# Shaping a nanobody against a Trm112p-like protein

A methionine on one of the target's helices offers a binder two things at once: a flexible, greasy side chain and a backbone available for hydrogen bonding. It belongs to a Trm112p-like protein from Eutetramitia, and our binder is a 115-residue nanobody. All structures and binding effects here are model predictions, not experimental findings.

Target sequence: MRLLVHNMMCCLKCESFPLKIEATEVENEEQDENKEFILNVLQRIDYDALKSAASNLSIEGLPESLPENVGENEAAMKSLHKLLLELQVRNGELVCTNPSCGRRYPIKDRIPNMVLRDDEVSELKK

Starting nanobody: QVQLVESGGGLVQAGGSLRLSCAASGFTISTAHVYWYRQAPGKEREWVAAIFGEFSLPEYADSVKGRFTISRDNAKNTVYLQMNSLKPEDTAVYYCYVVTRRQYWGQGTQVTVSA

The predicted pose of the binder on its target:
Amino acid sequence: MRLLVHNMMCCLKCESFPLKIEATEVENEEQDENKEFILNVLQRIDYDALKSAASNLSIEGLPESLPENVGENEAAMKSLHKLLLELQVRNGELVCTNPSCGRRYPIKDRIPNMVLRDDEVSELKK
Amino acid sequence: QVQLVESGGGLVQAGGSLRLSCAASGFTISTAHVYWYRQAPGKEREWVAAIFGEFSLPEYADSVKGRFTISRDNAKNTVYLQMNSLKPEDTAVYYCYVVTRRQYWGQGTQVTVSA
Repeated sequence: MRLLVHNMMCCLKCESFPLKIEATEVENEEQDENKEFILNVLQRIDYDALKSAASNLSIEGLPESLPENVGENEAAMKSLHKLLLELQVRNGELVCTNPSCGRRYPIKDRIPNMVLRDDEVSELKK
Repeated sequence: QVQLVESGGGLVQAGGSLRLSCAASGFTISTAHVYWYRQAPGKEREWVAAIFGEFSLPEYADSVKGRFTISRDNAKNTVYLQMNSLKPEDTAVYYCYVVTRRQYWGQGTQVTVSA
């Protein structure tokens, strides 16, 4: 699971966001750099959720807020590319932080399992 | 009414190609998380590929990586699974699964790969 994927996920039972990451295996997968894509992504993500994900993974060095001119900082852009796209949570769990929910979603082989069991599935619209 | 319709399954020889489609109606797929699952007779359902959210981020199971490509056409409200270099082990019913604020399953499409 890439952290950009994490940033787009909420709990399916209670809609709580972000989910806590409990990783058992983390790796890095090289991705081609695309500065324009990363700049576009940075305008539309929840940066507080990204900081929360980084904290769950014990990753330090993120600024408190993103400056508007971050695209002019090559080192920062490279770090954000690695953090958003190249860092992989291979195995672990996503955990809902709502105390009344606490639902867990497995991460297996880089994929978060967001499939609820039949007894957890909401009725389809009539 | 929400519907997911899979299509593009069939019989193909080993080494062949198929393109599966998952067409959505009643909601917009462009910001959804879309998974392809498969189930062979006597086996548990396994995930194959996914495309995540508005940025269309792809992920693949190790068994299909480099052979299968997931993509999304927002104008057609459809997700595709391009399956190349097919093997007999890829024989299964393929299911589209869509996550938005709710969960939706398609009815499945049969893929059969002959030796």

Numbering runs sequentially along each chain rather than following an antibody scheme. Target residues are labelled as such, and all others are the nanobody's.

At the outset, H33 in CDR1 hydrogen-bonds to the backbone of that methionine, target M8. CDR2 covers the hydrophobic surface around it and reaches target R2 and R44, while CDR3 lies along target M114 to L116. Each candidate is built from the current lead, initially this starting design, and compared with it.

## Candidate 1

Is binding gained or reduced with S56→N and R102→G? Gained, the model predicts. Position 56 in CDR2 has no lasting contact with the target before or after. In CDR3, R102 grazes target K125, and glycine gives that up. Removing a positive charge near a lysine may help, but the contacts explain little. Both mutations enter the lead.

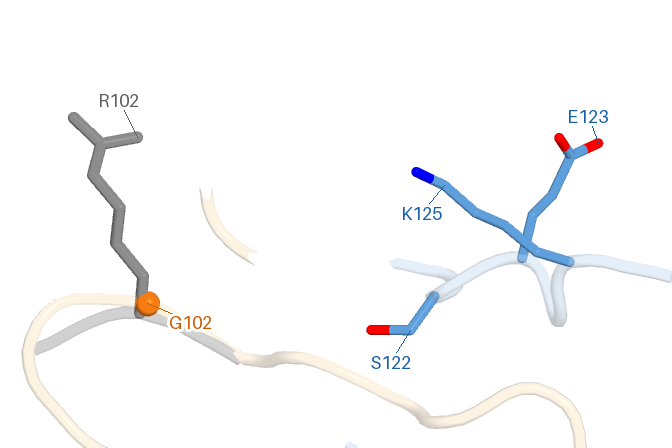
R102→G near target S122, E123 and K125, with the old side chain gray, the new one orange and the target's residues blue. These views use one predicted model apiece and draw its polar contacts as dashes; only those that persist from model to model count as bonds in the text.

## Candidate 2

How should a variant with F55→M and P58→S rank against the current lead? Below it in predicted binding. The CDR2 ring of F55 nestles among target L4, M8, F37, V41 and R44, whereas methionine misses target F37 and V41. S58 keeps proline's backbone hydrogen bond to target R2, but salt bridges from E54 to target R44 and from D62 to target R90 disappear. A slender chain probably covers this patch less well than a ring. Neither mutation is kept.

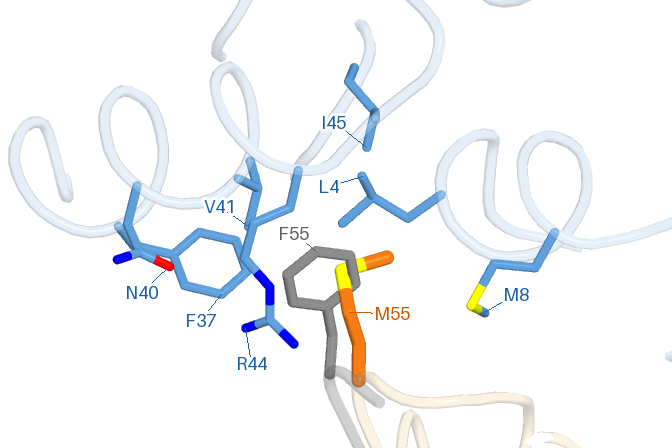
F55→M among target L4, M8, F37, V41 and R44.

## Candidate 3

Do F52→T, G53→Y, E54→D and F55→I, all in CDR2, damage binding? They do; predicted binding suffers greatly. F52 rests against target V5, M9 and I111, but in the variant's different pose T52 merely brushes target R2, and I55 has no stable partner. Y53 meets target R44, while D54 trades the salt bridge to that arginine for contact with target F37. Losing both aromatic rings plausibly unseats the loop, and the lead stands.

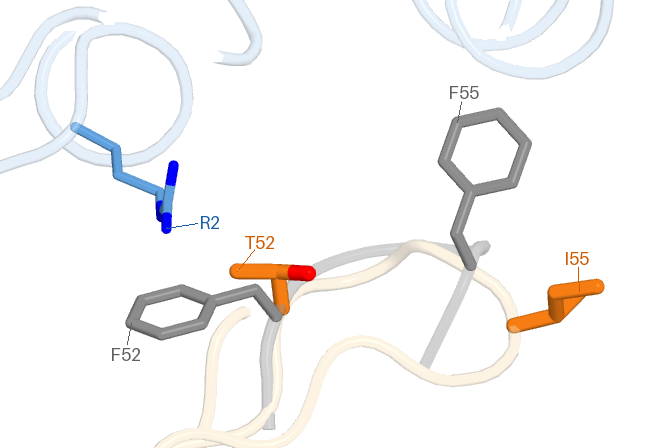
F55→I and F52→T with target R2, the old binder laid onto the new pose.

## Candidate 4

What do E54→L and N56→G do to binding? They reduce it, by the model's estimate. Leucine still leans on target R44 but cannot pair with its charge as glutamate does. Neighbouring F55 gains target I45 while losing target L4 and F37. Position 56 still contacts nothing, though glycine could loosen the loop. The missing salt bridge is a likely cost, and both mutations are dropped.

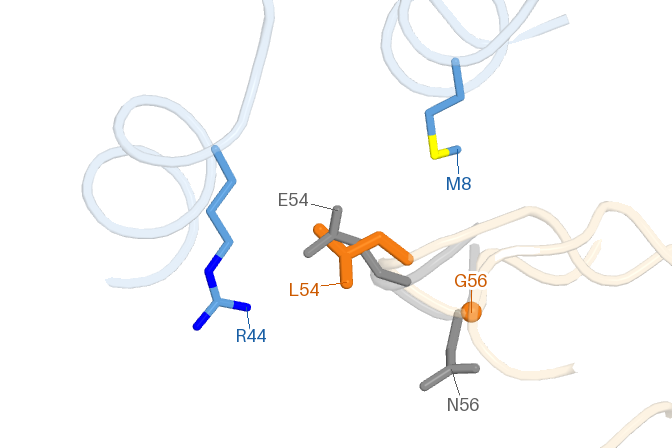
E54→L and N56→G beside target M8 and R44.

## Candidate 5

Where does a variant with I29→S, T31→K, A50→P and L57→I rank? Above the current lead in predicted binding. The CDR1 positions, 29 and 31, make no regular contact either way. In CDR2, P50 settles against target I111, which alanine only skims. I57 keeps target L4 and V5 but releases target L85, and F55 extends to target I45. Proline may fill space and stiffen the loop, although no mutation can claim the gain alone. All four are carried forward.

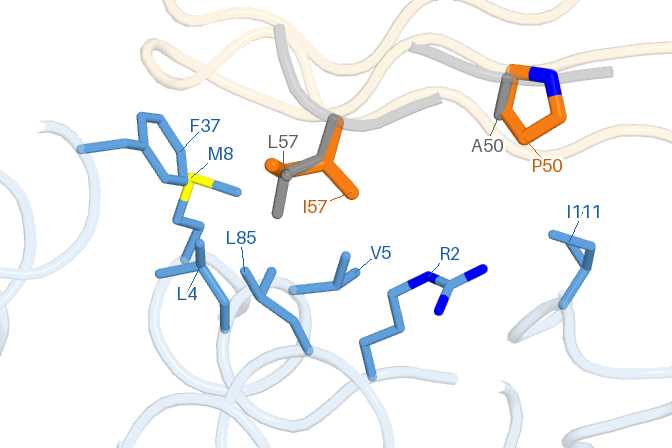
L57→I and A50→P with target L4, V5, L85 and I111.

## Candidate 6

Do F52→Y and V99→A harm binding? They don't; computed binding improves. Tyrosine keeps phenylalanine's contacts with target V5, M9 and I111, and the smaller A99 in CDR3 still touches target L12. Q103 picks up target V115, while Y35 loses its hydrogen bond to the backbone of target P112. These shifts offer no clear reason for the gain. Both mutations join the lead.

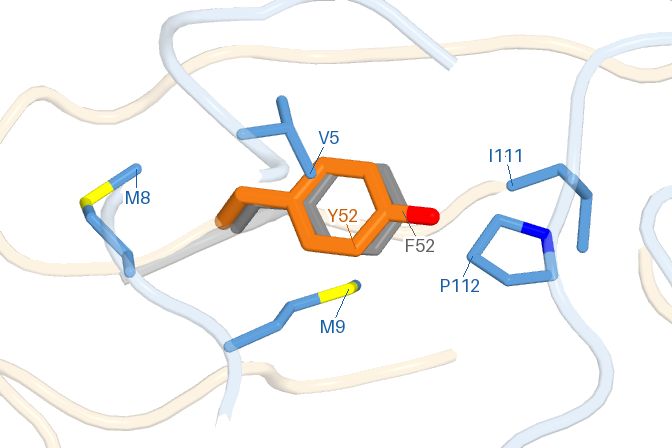
F52→Y among target V5, M8, M9, I111 and P112.

## Candidate 7

Is binding gained or reduced with F55→V and E59→Q? Sharply reduced, according to the prediction. Valine only grazes target L4 and V41, leaving most of the ring's patch uncovered. In CDR2, Q59 retains the hydrogen bond to target Q88 and removes a like-charge pairing with target E29, but forfeits glutamate's salt bridges to target R2 and R110. Hydrophobic burial and charge pairing may both suffer, and neither mutation survives.

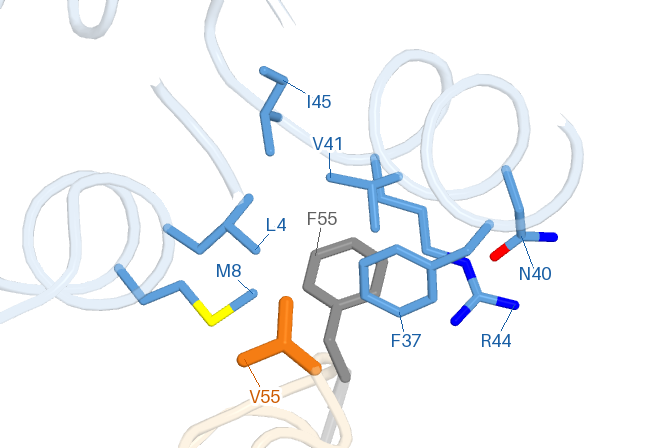
F55→V facing target L4, M8, F37, V41 and R44.

## Candidate 8

How should Y35→V with F55→I be ranked? Far below the current lead in modelled binding. Y35 in CDR1 lightly touches target M9 and M114; valine reaches neither. I55 keeps target L4, M8, F37 and V41 but loses target R44 and I45. The pose shifts, separating H33 from target M8 and P50 from target I111. Smaller side chains may seat the nanobody differently even when hydrophobic. The lead is unchanged.

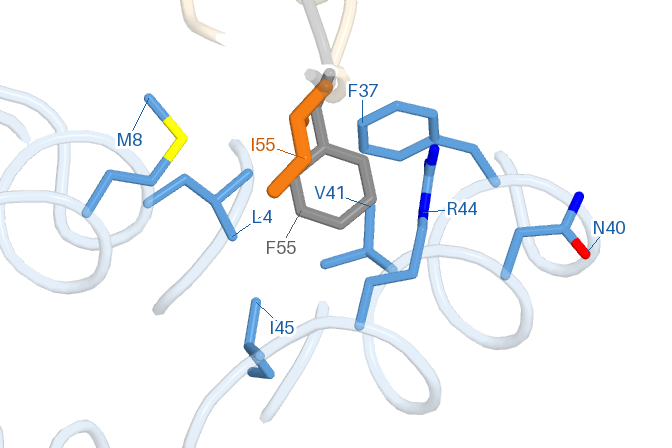
F55→I with target L4, M8, F37, V41, R44 and I45.

## Candidate 9

Is binding damaged by Y52→F and G53→L? It is, and the predicted loss is large. F52 holds target V5 but loses target M9 and I111. G53 sits just within reach of target M8, yet leucine finds no partner. Since phenylalanine makes those lost contacts in earlier designs, a bulky residue at 53 may be distorting CDR2. Both mutations are discarded.

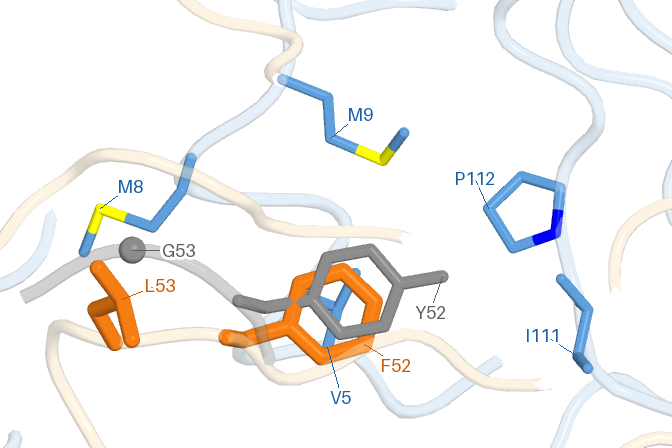
Y52→F and G53→L near target V5, M8, M9 and I111.

## Candidate 10

Do Y52→E and I57→L raise or lower binding? They lower it greatly in the model. Glutamate lies against target V5 and M8, giving up target M9 and I111 and bringing a charge onto a greasy surface. In the lead, I57 touches target L4, V5 and F37; leucine keeps only target L4. Since leucine serves in earlier leads, glutamate is the stronger suspect. Neither is retained.

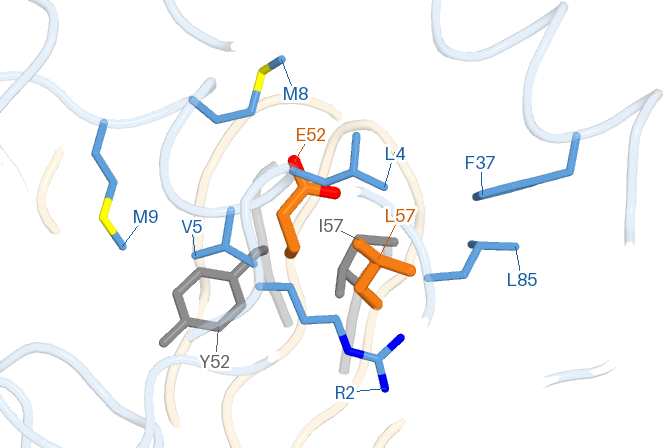
I57→L and Y52→E with target L4, V5, M8, M9 and F37.

## Candidate 11

Where do P50→A and Y52→F, both returns to starting residues, place the design? Below the current lead in expected binding. Alanine loosens the contact with target I111, and F52 exchanges target M9 for target P112. This supports the proline and tyrosine as a pair without separating their contributions, and the lead keeps both.

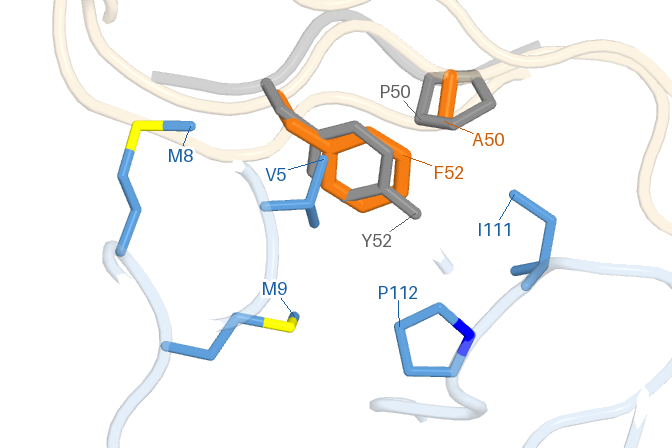
Y52→F and P50→A beside target V5, M9, I111 and P112.

## Candidate 12

Does binding suffer with Y52→F, F55→L, P58→S and Q103→N? It does, the model says. F52 keeps tyrosine's partners, and S58 makes a backbone hydrogen bond to target R2. Leucine, however, misses target F37, V41 and I45, and the salt bridge from E54 to target R44 goes. In CDR3, the shorter N103 still bonds to the backbone of target L116 but loses target V115. Thinner hydrophobic coverage is a plausible cause, and none of the four is kept.

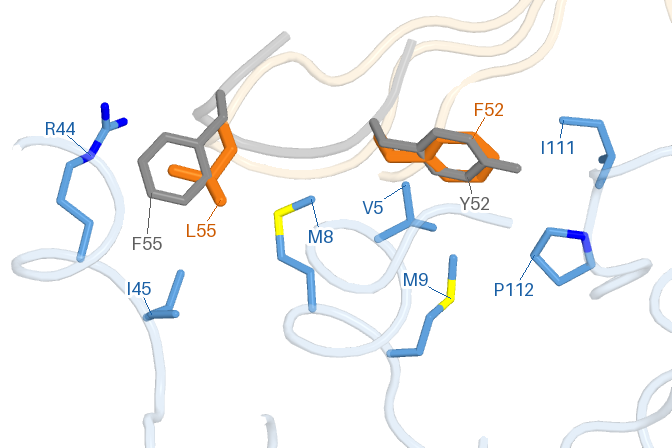
F55→L and Y52→F with target V5, M8, M9, R44, I45 and I111.

## Candidate 13

Is binding gained or reduced with Y35→N and Y97→V? Reduced, by a wide predicted margin. Y97 in CDR3 hydrogen-bonds to the backbone of target M114 and touches target V115. Valine preserves the touch but has no hydroxyl for the bond. N35 swaps faint contacts with target M9 and M114 for an equally faint one with target V115. The lost bond and lost bulk may both matter. The lead retains its tyrosines.

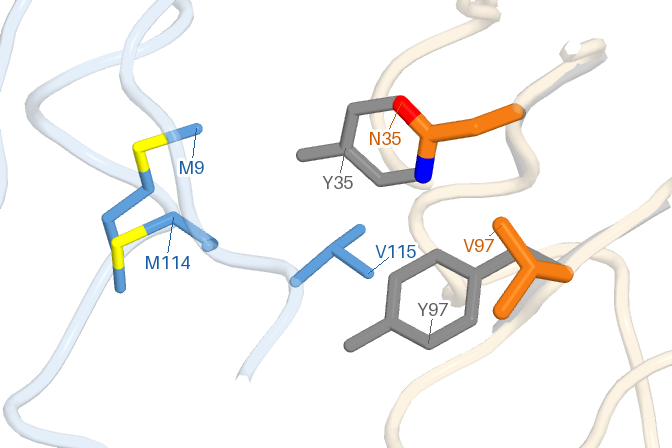
Y97→V and Y35→N near target M9, M114 and V115.

## Candidate 14

How should a variant with Y52→I and P58→F rank? Far below the current lead in computed binding. Isoleucine meets target V5 and M8 instead of spanning to target M9 and I111, and F58 loses proline's slight contact with target R2. Both F55 and I57 come away from target F37. Hydrophobicity alone seems insufficient at 52, though removing the proline could also reshape the loop. The lead stays.

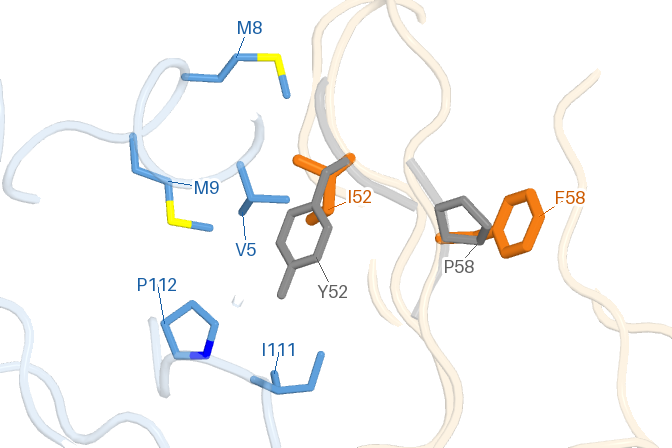
Y52→I and P58→F with target V5, M8, M9 and I111.

## Candidate 15

Do F55→W and A99→W damage binding? They don't; predicted binding is about the same. W55 covers phenylalanine's patch except for target I45. W99 adds target L116 and L124 to its contact with target L12, while Q103 loses its packing against target L116. Both sites appear to have room for a large ring, though opposing effects could cancel. With no clear gain, the lead is unchanged.

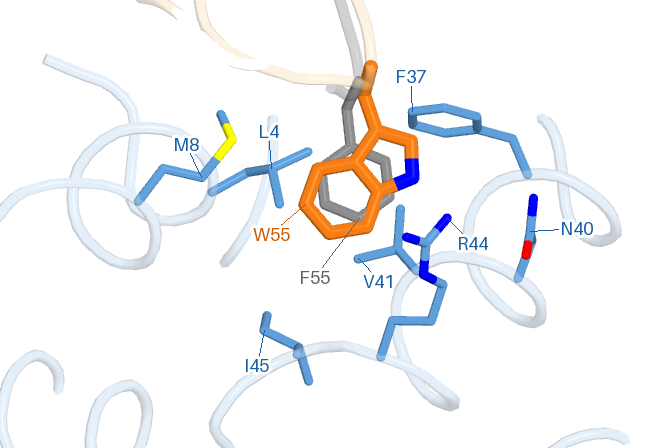
F55→W among target L4, M8, F37, V41 and R44.

## Candidate 16

Is binding gained or reduced with P50→A and A99→V? Reduced, in the prediction. Alanine has no hold on target I111. Valine touches target L12 just as A99 does, and Q103 loses target V115. Candidate 11 shares P50→A and also falls behind, which suggests that proline matters, though neither tests it alone. These reversions are set aside.

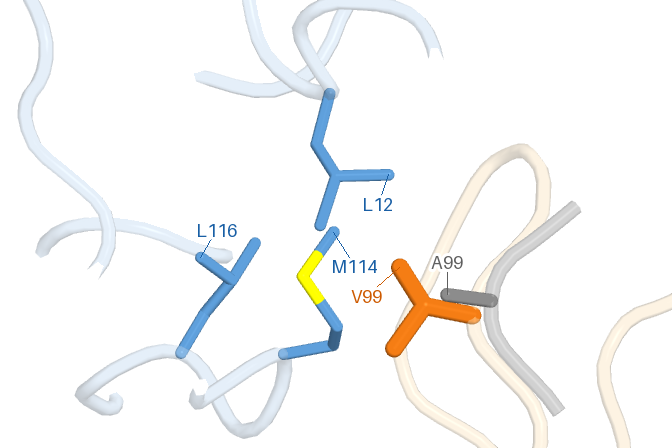
A99→V near target L12, M114 and L116.

## Candidate 17

How should Y52→D, E54→D, F55→L and Y97→P together be ranked? Far below the current lead in predicted binding. The model cannot place this variant reliably, so its contacts are unknown. The mutations remove both CDR2 rings, shorten the acid that pairs with target R44 and eliminate the hydroxyl that bonds to target M114. Any of these could contribute, and none is adopted.

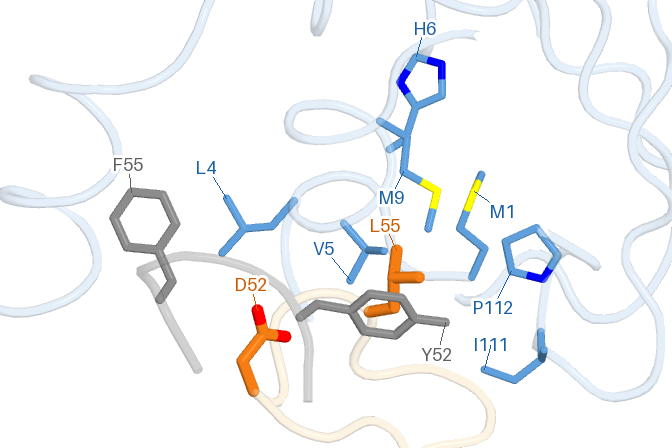
F55→L and Y52→D with target L4, V5, M9 and I111, the variant laid onto the earlier design's pose.

## What this target wants

The best design is candidate 6, which carries I29→S, T31→K, A50→P, F52→Y, S56→N, L57→I, V99→A and R102→G. Its predicted binding is far better than the starting design's, and its interface is modelled with confidence.

Final nanobody: QVQLVESGGGLVQAGGSLRLSCAASGFTSSKAHVYWYRQAPGKEREWVAPIYGEFNIPEYADSVKGRFTISRDNAKNTVYLQMNSLKPEDTAVYYCYVATRGQYWGQGTQVTVSA

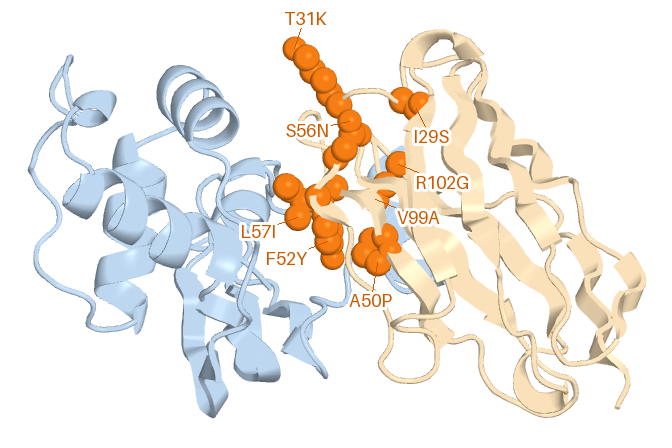
The whole final complex, with the target pale blue, the nanobody pale orange and side chains that differ from the start as orange spheres.

The predictions favor a hydrophobic CDR2 built around two aromatic rings. Position 55 suits phenylalanine, or possibly tryptophan, against target L4, M8, F37 and V41. Position 52 suits tyrosine across target V5, M9 and I111, supported by P50 and I57.

Around that core, the favored designs keep acids facing arginines: E54 with target R44, E59 with target R2 and R110, and framework D62 with target R90 and R110. H33, Y97 and Q103 hydrogen-bond to the target's backbone at M8, M114 and L116, respectively. Position 99 appears more flexible in the size it accepts.

Because the mutations always come in groups, the cautions are inferences. The predictions argue against non-aromatic residues at 52 or 55, bulk at 53, neutralizing E54 or E59, replacing P50 or P58, and shrinking Y35 or Y97.